Nanobody mutations against the sakacin-A immunity factor

Target, the sakacin-A immunity factor from Lactobacillaceae: MKADYKKINSILTYTSTALKNPKIIKDKDLVVLLTIIQEEAKQNRIFYDYKRKFRPAVTRFTIDNNFEIPDCLVKLLSAVETPKAWSGFS

Starting nanobody, numbered sequentially along the chain: EVQLLESGGGLVQPGGSLRLSCAASGFTVNDYAMSWVRQAPGKGPEWVSGIFPNTNLTYYADSVQGRFTISRDNSKNTLYLQMNSLRAEDTAVYYCAREALDDGIYRLGVEYIDSRGQGTLVTVSS

The two are predicted to dock like this:
């Protein structure tokens, strides 16, 4: 598939923003995942959430953060959401 | 002008189901965190469920977890609450609410509501 340069640039922007957030950088598991997502995007690849690691990490962070979520995490969730299978099988 | 109009309330037996709708105008529902809040007779408001923009990131109060499902239809600019396995303690006026957006942070909670509708009454009675 062709690289989606618009999505890649968005991911780079939002991971950079997220990794500067004081509440986010205290969450070691979330930082690890954000770093992986950012490094893959630097290599012009999208780290899709196939292993279902990123969404649960954001879910837990949001609960722990009094149900507050920065826009950058919302945007990243959307950007790394796994593509739907066209045939119904994965 | 921001407007929220709840509908779908009514009288239902325990164990029954209802689907509440909230038609929004004056803003795009998917641009805001949105909540359902309920107020039982003689009680203060209780946050029930919320949904964040652009995602299926949803949250529920412990009292409704597993029974209620919040959803959004962006093509109709409408928020929904599917309520299953209803109990007498679910009797309340249900409000659709828009949560304030502040400095790039989305929030859920009664204290962050900047707009709500007039509500729709749900009565669960045998």
């Amino acid at each position: 598939m062709k690289a989606d340069y618009k999505k890649i640039n968005s991911i780079l922007t939002y991971t950079s923003t997220a990794l500067k957030n004081p509440k986010i950088i205290k969450d070691k598991d979330l930082v690890v995942l954000l770093t992986i997502i950012q490094e893959e995007a630097k290599q012009n690849r999208i780290f899709y959430d196939y292993k279902r690691k990123f969404r649960p990490a954001v879910t837990r962070f949001t609960i722990d953060n009094n149900f507050e979520i920065p826009d950058c995490l919302v945007k990243l969730l959307s950007a790394v959401e796994t593509p739907k299978a066209w045939s119904g099988f994965s | 002008e921001v407007q929220l109009l709840e509908s779908g309330g009514g009288l239902v037996q325990p164990g029954g189901s209802l689907r509440l709708s909230c038609a929004a105008s004056g803003f795009t529902v998917n641009d805001y965190a949105m909540s359902w809040v309920r107020q039982a007779p003689g009680k203060g408001p209780e946050w029930v469920s919320g949904i964040f923009p652009n995602t299926n990131l949803t949250y529920y109060a412990d009292s409704v977890q597993g029974r209620f499902t919040i959803s959004r239809d962006n093509s109709k600019n409408t928020l929904y609450l599917q309520m299953n396995s209803l109990r007498a303690e679910d009797t309340a006026v249900y409000y659709c609410a828009r949560e304030a957006l502040d400095d790039g942070i989305y929030r859920l909670g009664v204290e962050y509501i900047d707009s709500r509708g007039q509500g729709t009454l749900v009565t669960v009675s045998s």

All structures and changes in binding described here are computed predictions, not measurements.

The first candidate carries I105T in CDR3, where the binder's isoleucine only grazes target E68, I69 and P70. It is predicted to bind worse than the starting design, which remains the reference, the best design so far. The variant cannot be placed reliably on the target. Threonine is smaller and more polar, so even this light nonpolar contact may matter.

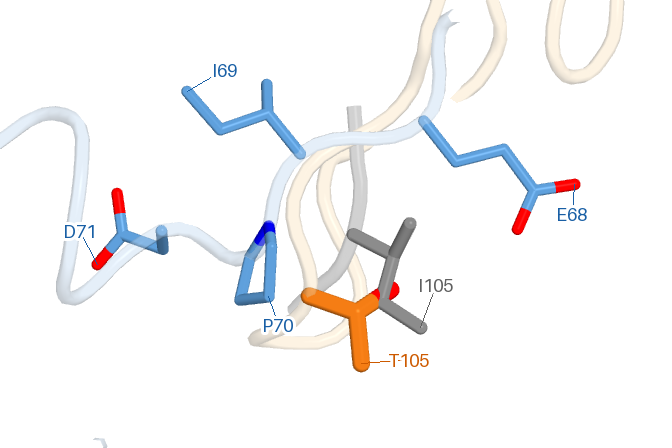
I105T overlaid on the reference pose near target E68, I69, P70 and D71, with the old side chain in gray, the new one in orange and target residues in blue. Each close-up shows one of several predicted models, with close polar atoms joined by dashes; the text counts only contacts that most of the models share.

The next candidate combines T55V in CDR2 with L101F in CDR3. Binder T55 rests against target L77, while L101 has no steady partner. The modelled interface improves, and both mutations enter the reference. V55 keeps the contact with target L77 and adds S78, and F101 reaches target D71. Replacing a hydroxyl with a methyl plausibly suits the leucine's nonpolar surface, and the phenyl ring offers more reach, but the gain cannot be assigned to either mutation alone.

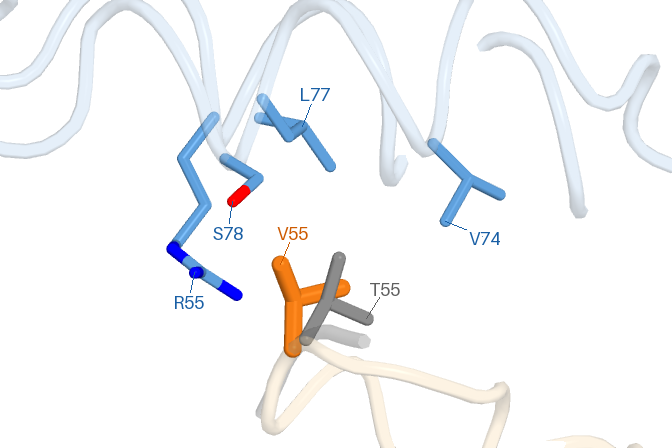
T55V beside target R55, V74, L77 and S78.

P53I replaces a CDR2 proline that makes only glancing contact with target V74. This candidate is predicted to bind far worse and is dropped. No dependable binding arrangement emerges. Proline restricts the backbone, so its role may be to shape the loop that presents the neighbouring binder residues F52 and V55.

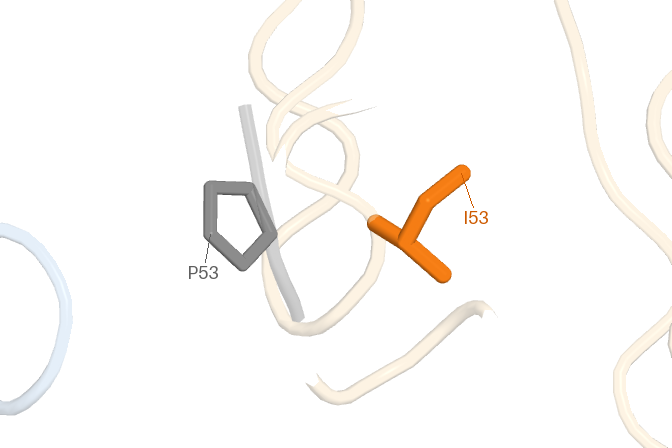
P53I, with no target residue close enough to draw.

In CDR3, R107I changes an arginine that lies against target E68 and forms a salt bridge with it. The candidate underperforms badly in silico, and the reference keeps R107. Its position on the target is uncertain. The likely cause is the loss of the charge pair, since isoleucine has nothing to offer a carboxylate.

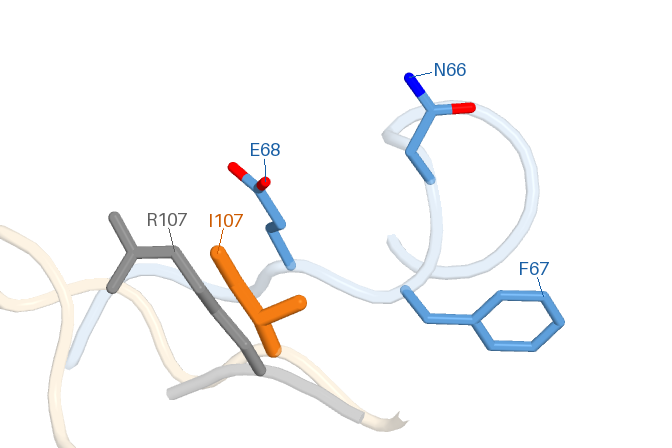
R107I overlaid on the reference pose near target N66, F67 and E68.

N54Y puts an aromatic ring in place of a CDR2 asparagine that just brushes target V74. The candidate is predicted to bind better and becomes the reference. Y54 lies against both V74 and K75 on a target helix. The larger side chain probably spans a gap that asparagine leaves open, covering the valine and perhaps the hydrocarbon part of the lysine.

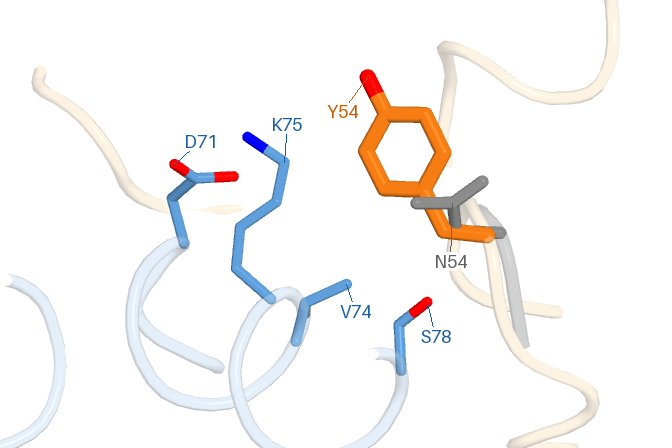
N54Y beside target D71, V74, K75 and S78.

V55R and I105F are tried together. In the reference, binder V55 contacts target L77 and S78, and binder I105 now sits firmly against target E68 and P70. The modelled interface deteriorates sharply, so neither is kept. There is no trustworthy structure from which to read new contacts. A long, charged arginine may fit poorly beside the leucine, or phenylalanine may be too bulky at 105; the pair does not separate these explanations.

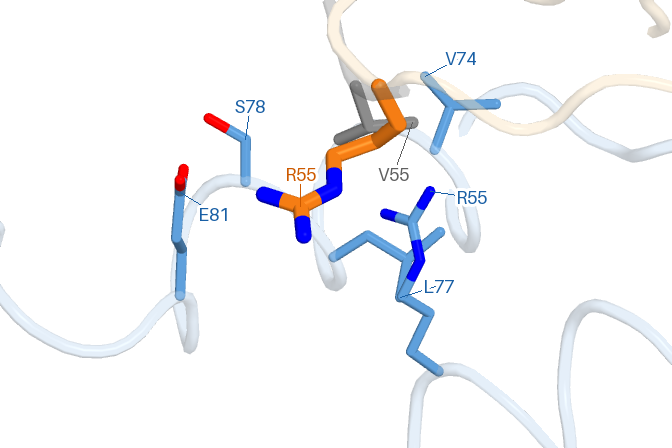
Binder mutation V55R among target R55, V74, L77, S78 and E81.

V29F enlarges a CDR1 residue that has no steady contact with the target. The candidate underperforms in silico and is set aside. F29 makes no lasting contact either, so the contacts do not explain the result. One possibility is that the ring disturbs packing within the nanobody.

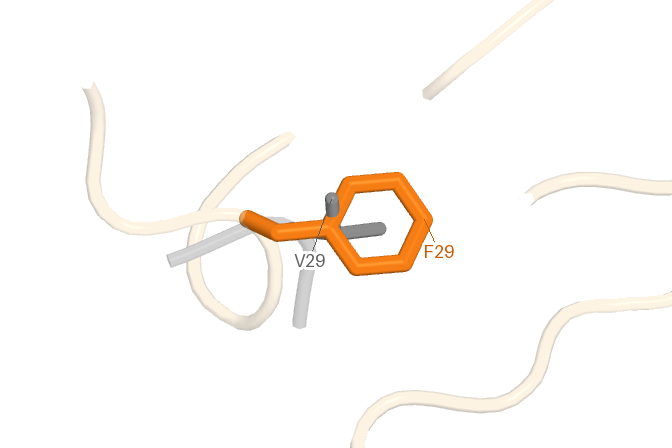
V29F, with no target residue within drawing range.

I105T is now tested on the current reference, where the isoleucine leans on target E68 and P70. Predicted binding is far worse, and I105 stays. As before, the variant has no reliable placement. Threonine keeps the branching of isoleucine but less of its nonpolar surface, which suggests that this surface is what counts beside the target's proline.

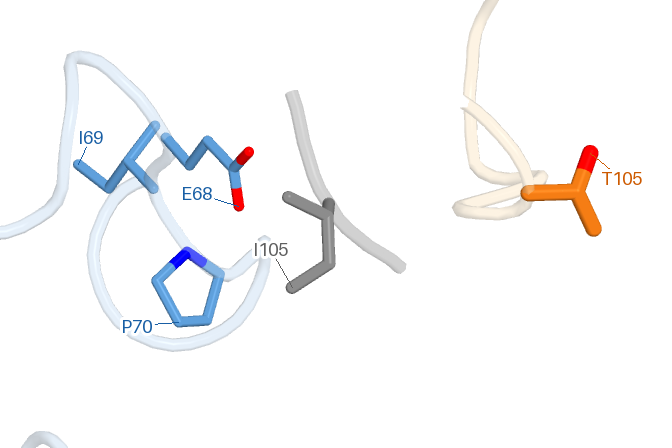
I105T superimposed on the reference pose beside target E68, I69 and P70.

Y106H alters a well-connected CDR3 residue. The tyrosine forms a backbone-to-backbone hydrogen bond with target I69, hydrogen bonds to D71, and lies against I69, D71 and V74. This candidate outperforms the reference in silico and replaces it. H106 keeps both hydrogen bonds and the packing against D71, but gives up the packing against I69 and V74. A smaller polar ring may sit more comfortably by the aspartate, although the contacts alone do not account for the gain.

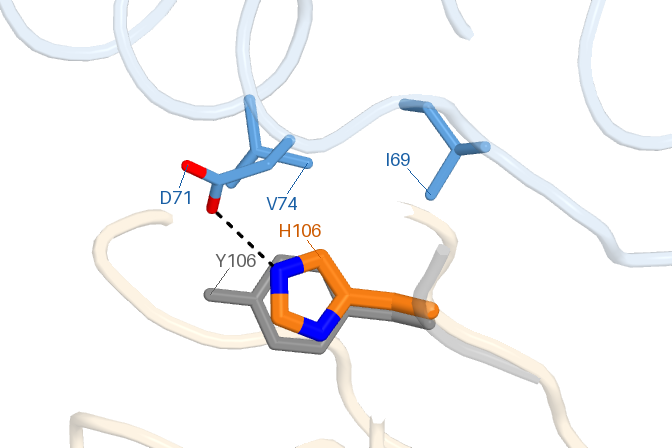
Y106H beside target I69, D71 and V74.

A100S adds a hydroxyl to a CDR3 alanine with no steady partner on the target. Predicted binding is about the same, and the reference retains alanine. S100 also stays out of the interface, which probably explains why this small change is tolerated.

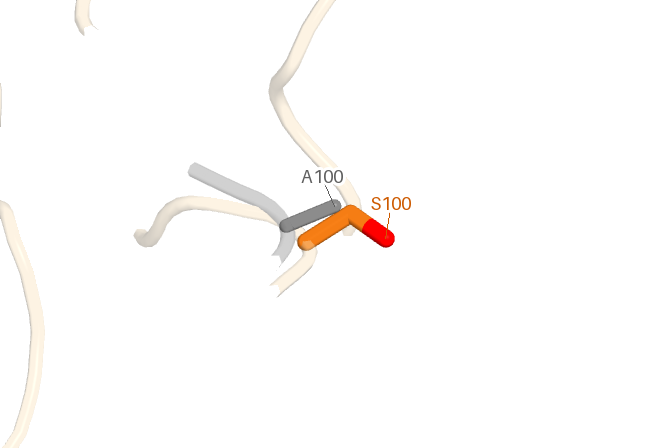
A100S, with no target residue near enough to show.

Another candidate places I105T next to the newly adopted H106, with the isoleucine still contacting target E68 and P70. It underperforms by a wide margin in silico and is not carried forward. The bound arrangement is again uncertain. The preference for isoleucine over threonine thus seems to hold whether its neighbour is tyrosine or histidine.

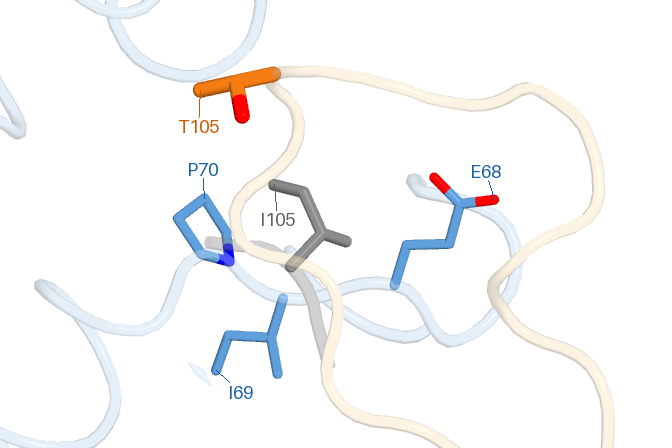
I105T laid onto the reference pose, with target E68, I69 and P70.

A100S is then paired with D114E, which lengthens an acidic CDR3 side chain by one carbon. Neither original residue consistently touches the target. The candidate is predicted to bind far worse, and both mutations are discarded. It has no convincing placement, and no direct contact at either position explains the drop. Since A100S alone is about neutral, suspicion falls on D114E or on the combination, perhaps through a change at the base of CDR3.

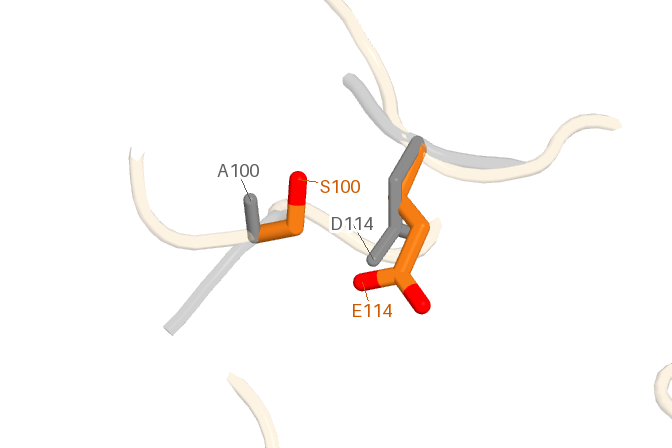
D114E and A100S overlaid on the reference pose, with no target residue close enough to draw.

Y54R and L57F change two CDR2 positions at once. Binder Y54 covers target V74 and K75, and binder L57 contacts target T59. The modelled interface deteriorates greatly, leaving the reference as it is. R54 still reaches V74 and K75, while F57 meets target R55, V58, T59, I69 and L77. Elsewhere, binder H106 regains packing against target I69, but binder V55 loses target S78 and binder Y59 loses its packing against target T59. The phenyl ring may displace its neighbours, and the arginine brings a positive charge close to K75. Either could be responsible, and a residue that touches more of the target evidently does not guarantee a better design.

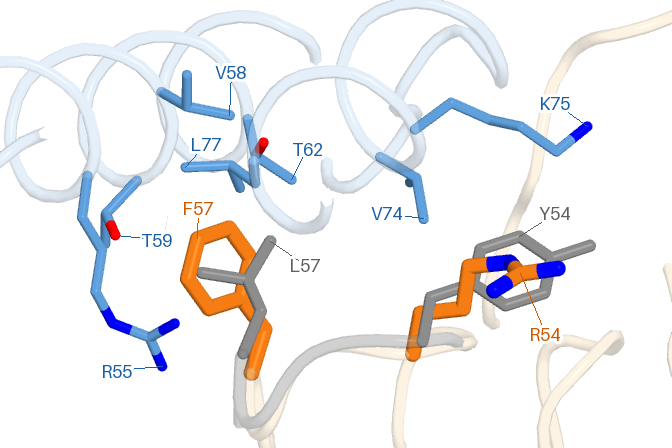
L57F and Y54R among target R55, V58, T59, T62, V74, K75 and L77.

The next pair is P53T and F101R. The CDR2 proline lies at the edge of contact with target V74, and the CDR3 phenylalanine rests on target D71. In silico the candidate falls far below the reference, and neither mutation is adopted. Arginine could in principle pair with the aspartate, but no dependable structure supports that. Losing the proline may unsettle CDR2, as suggested for P53I, though losing the ring at 101 could also contribute.

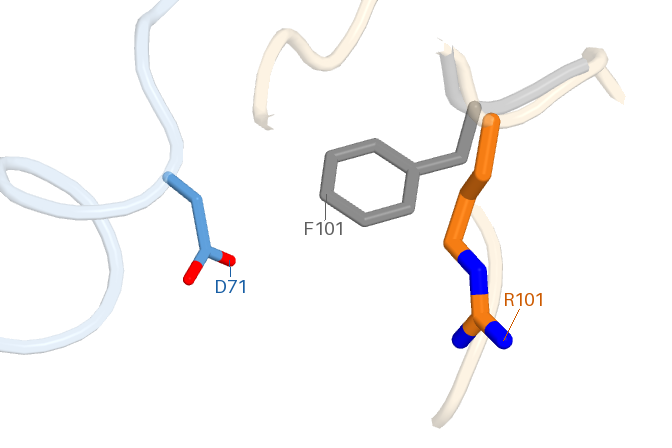
F101R beside target D71.

N30A trims a CDR1 asparagine that has no regular contact with the target. The modelled interface is essentially unchanged, and the reference keeps N30. Alanine gains no contact, so this side chain appears to contribute little to predicted binding.

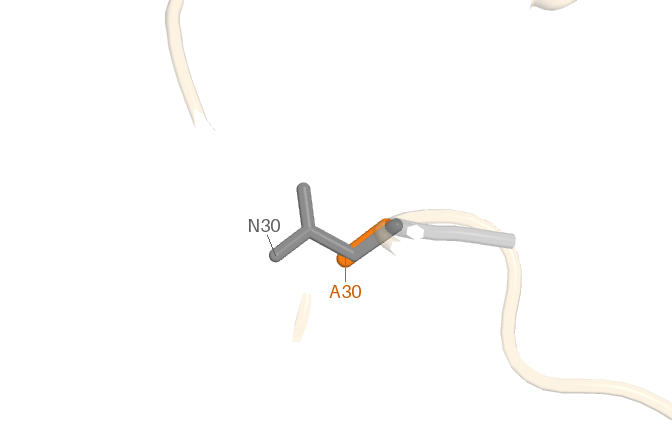
N30A, with no target residue within drawing range.

V29F is applied to the present reference, in which the CDR1 valine still lacks a steady target partner. The candidate is predicted to bind worse and is dropped. F29 again remains outside the interface. The contacts offer no explanation, but the same result in two backgrounds is consistent with an effect on the nanobody's own structure.

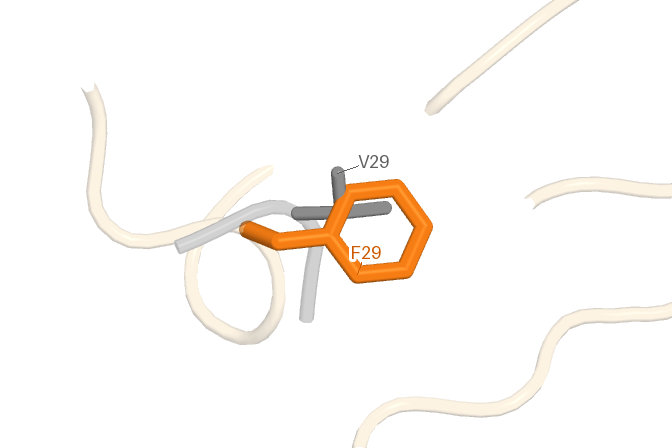
V29F, with no target residue near enough to show.

L108W introduces a large ring at a CDR3 position whose backbone hydrogen bonds to the backbone of target F67. The candidate underperforms severely in silico, and leucine is retained. The variant cannot be positioned with confidence. Tryptophan has the same backbone groups, so its bulk probably keeps the loop from lying close enough to use them.

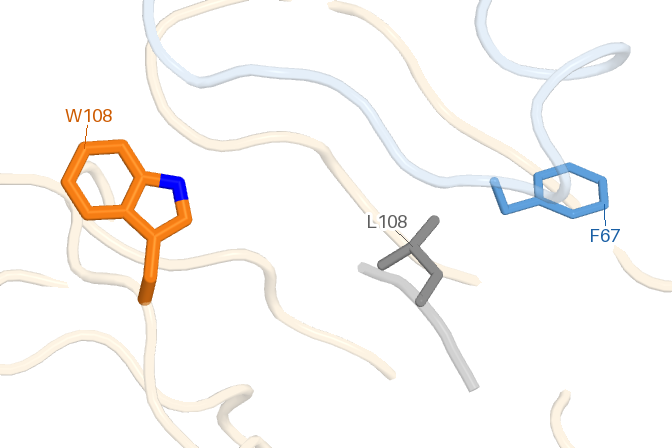
L108W overlaid on the reference pose beside target F67.

The best design overall carries T55V, L101F, N54Y and Y106H. It is predicted to bind far better than the starting nanobody, with moderate confidence in the modelled interface.

Final sequence: EVQLLESGGGLVQPGGSLRLSCAASGFTVNDYAMSWVRQAPGKGPEWVSGIFPYVNLTYYADSVQGRFTISRDNSKNTLYLQMNSLRAEDTAVYYCAREAFDDGIHRLGVEYIDSRGQGTLVTVSS

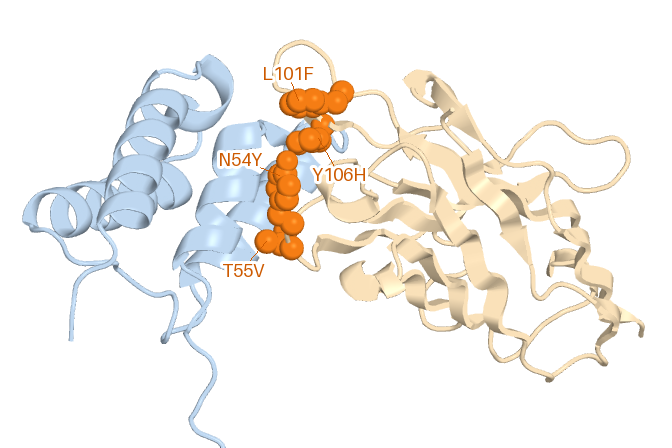
The whole final complex, with the target in pale blue, the binder in pale orange and the side chains that differ from the start as orange spheres.

Against this target, the predictions favor a CDR3 that runs along target residues F67 to D71, with backbone hydrogen bonds from binder G104, H106 and L108 to target D71, I69 and F67 respectively. Along that stretch they favor isoleucine at 105 against target E68 and P70, histidine over tyrosine at 106 beside target D71, and a positively charged arginine at 107 to pair with target E68. Binder F101 adds contact with D71, although its benefit is seen only together with V55.

On the target's helices, the predictions favor aromatic and compact nonpolar side chains from CDR2: tyrosine at 54 over target V74 and K75, valine at 55 against target L77 and S78, and leucine at 57 against target T59. Binder F52 contacts target T62 and I69, binder Y59 contacts target T59, T62, I63 and F67, and the backbone of binder N56 hydrogen bonds to target R55, but alternatives at these three positions are untested.

The predictions argue against threonine at binder position 105, removing the charge at 107, replacing P53, and large rings at 29 or 108. Arginine at 54, 55 or 101, phenylalanine at 57 or 105, and glutamate at 114 also warrant caution, though each appears only within an unfavorable pair.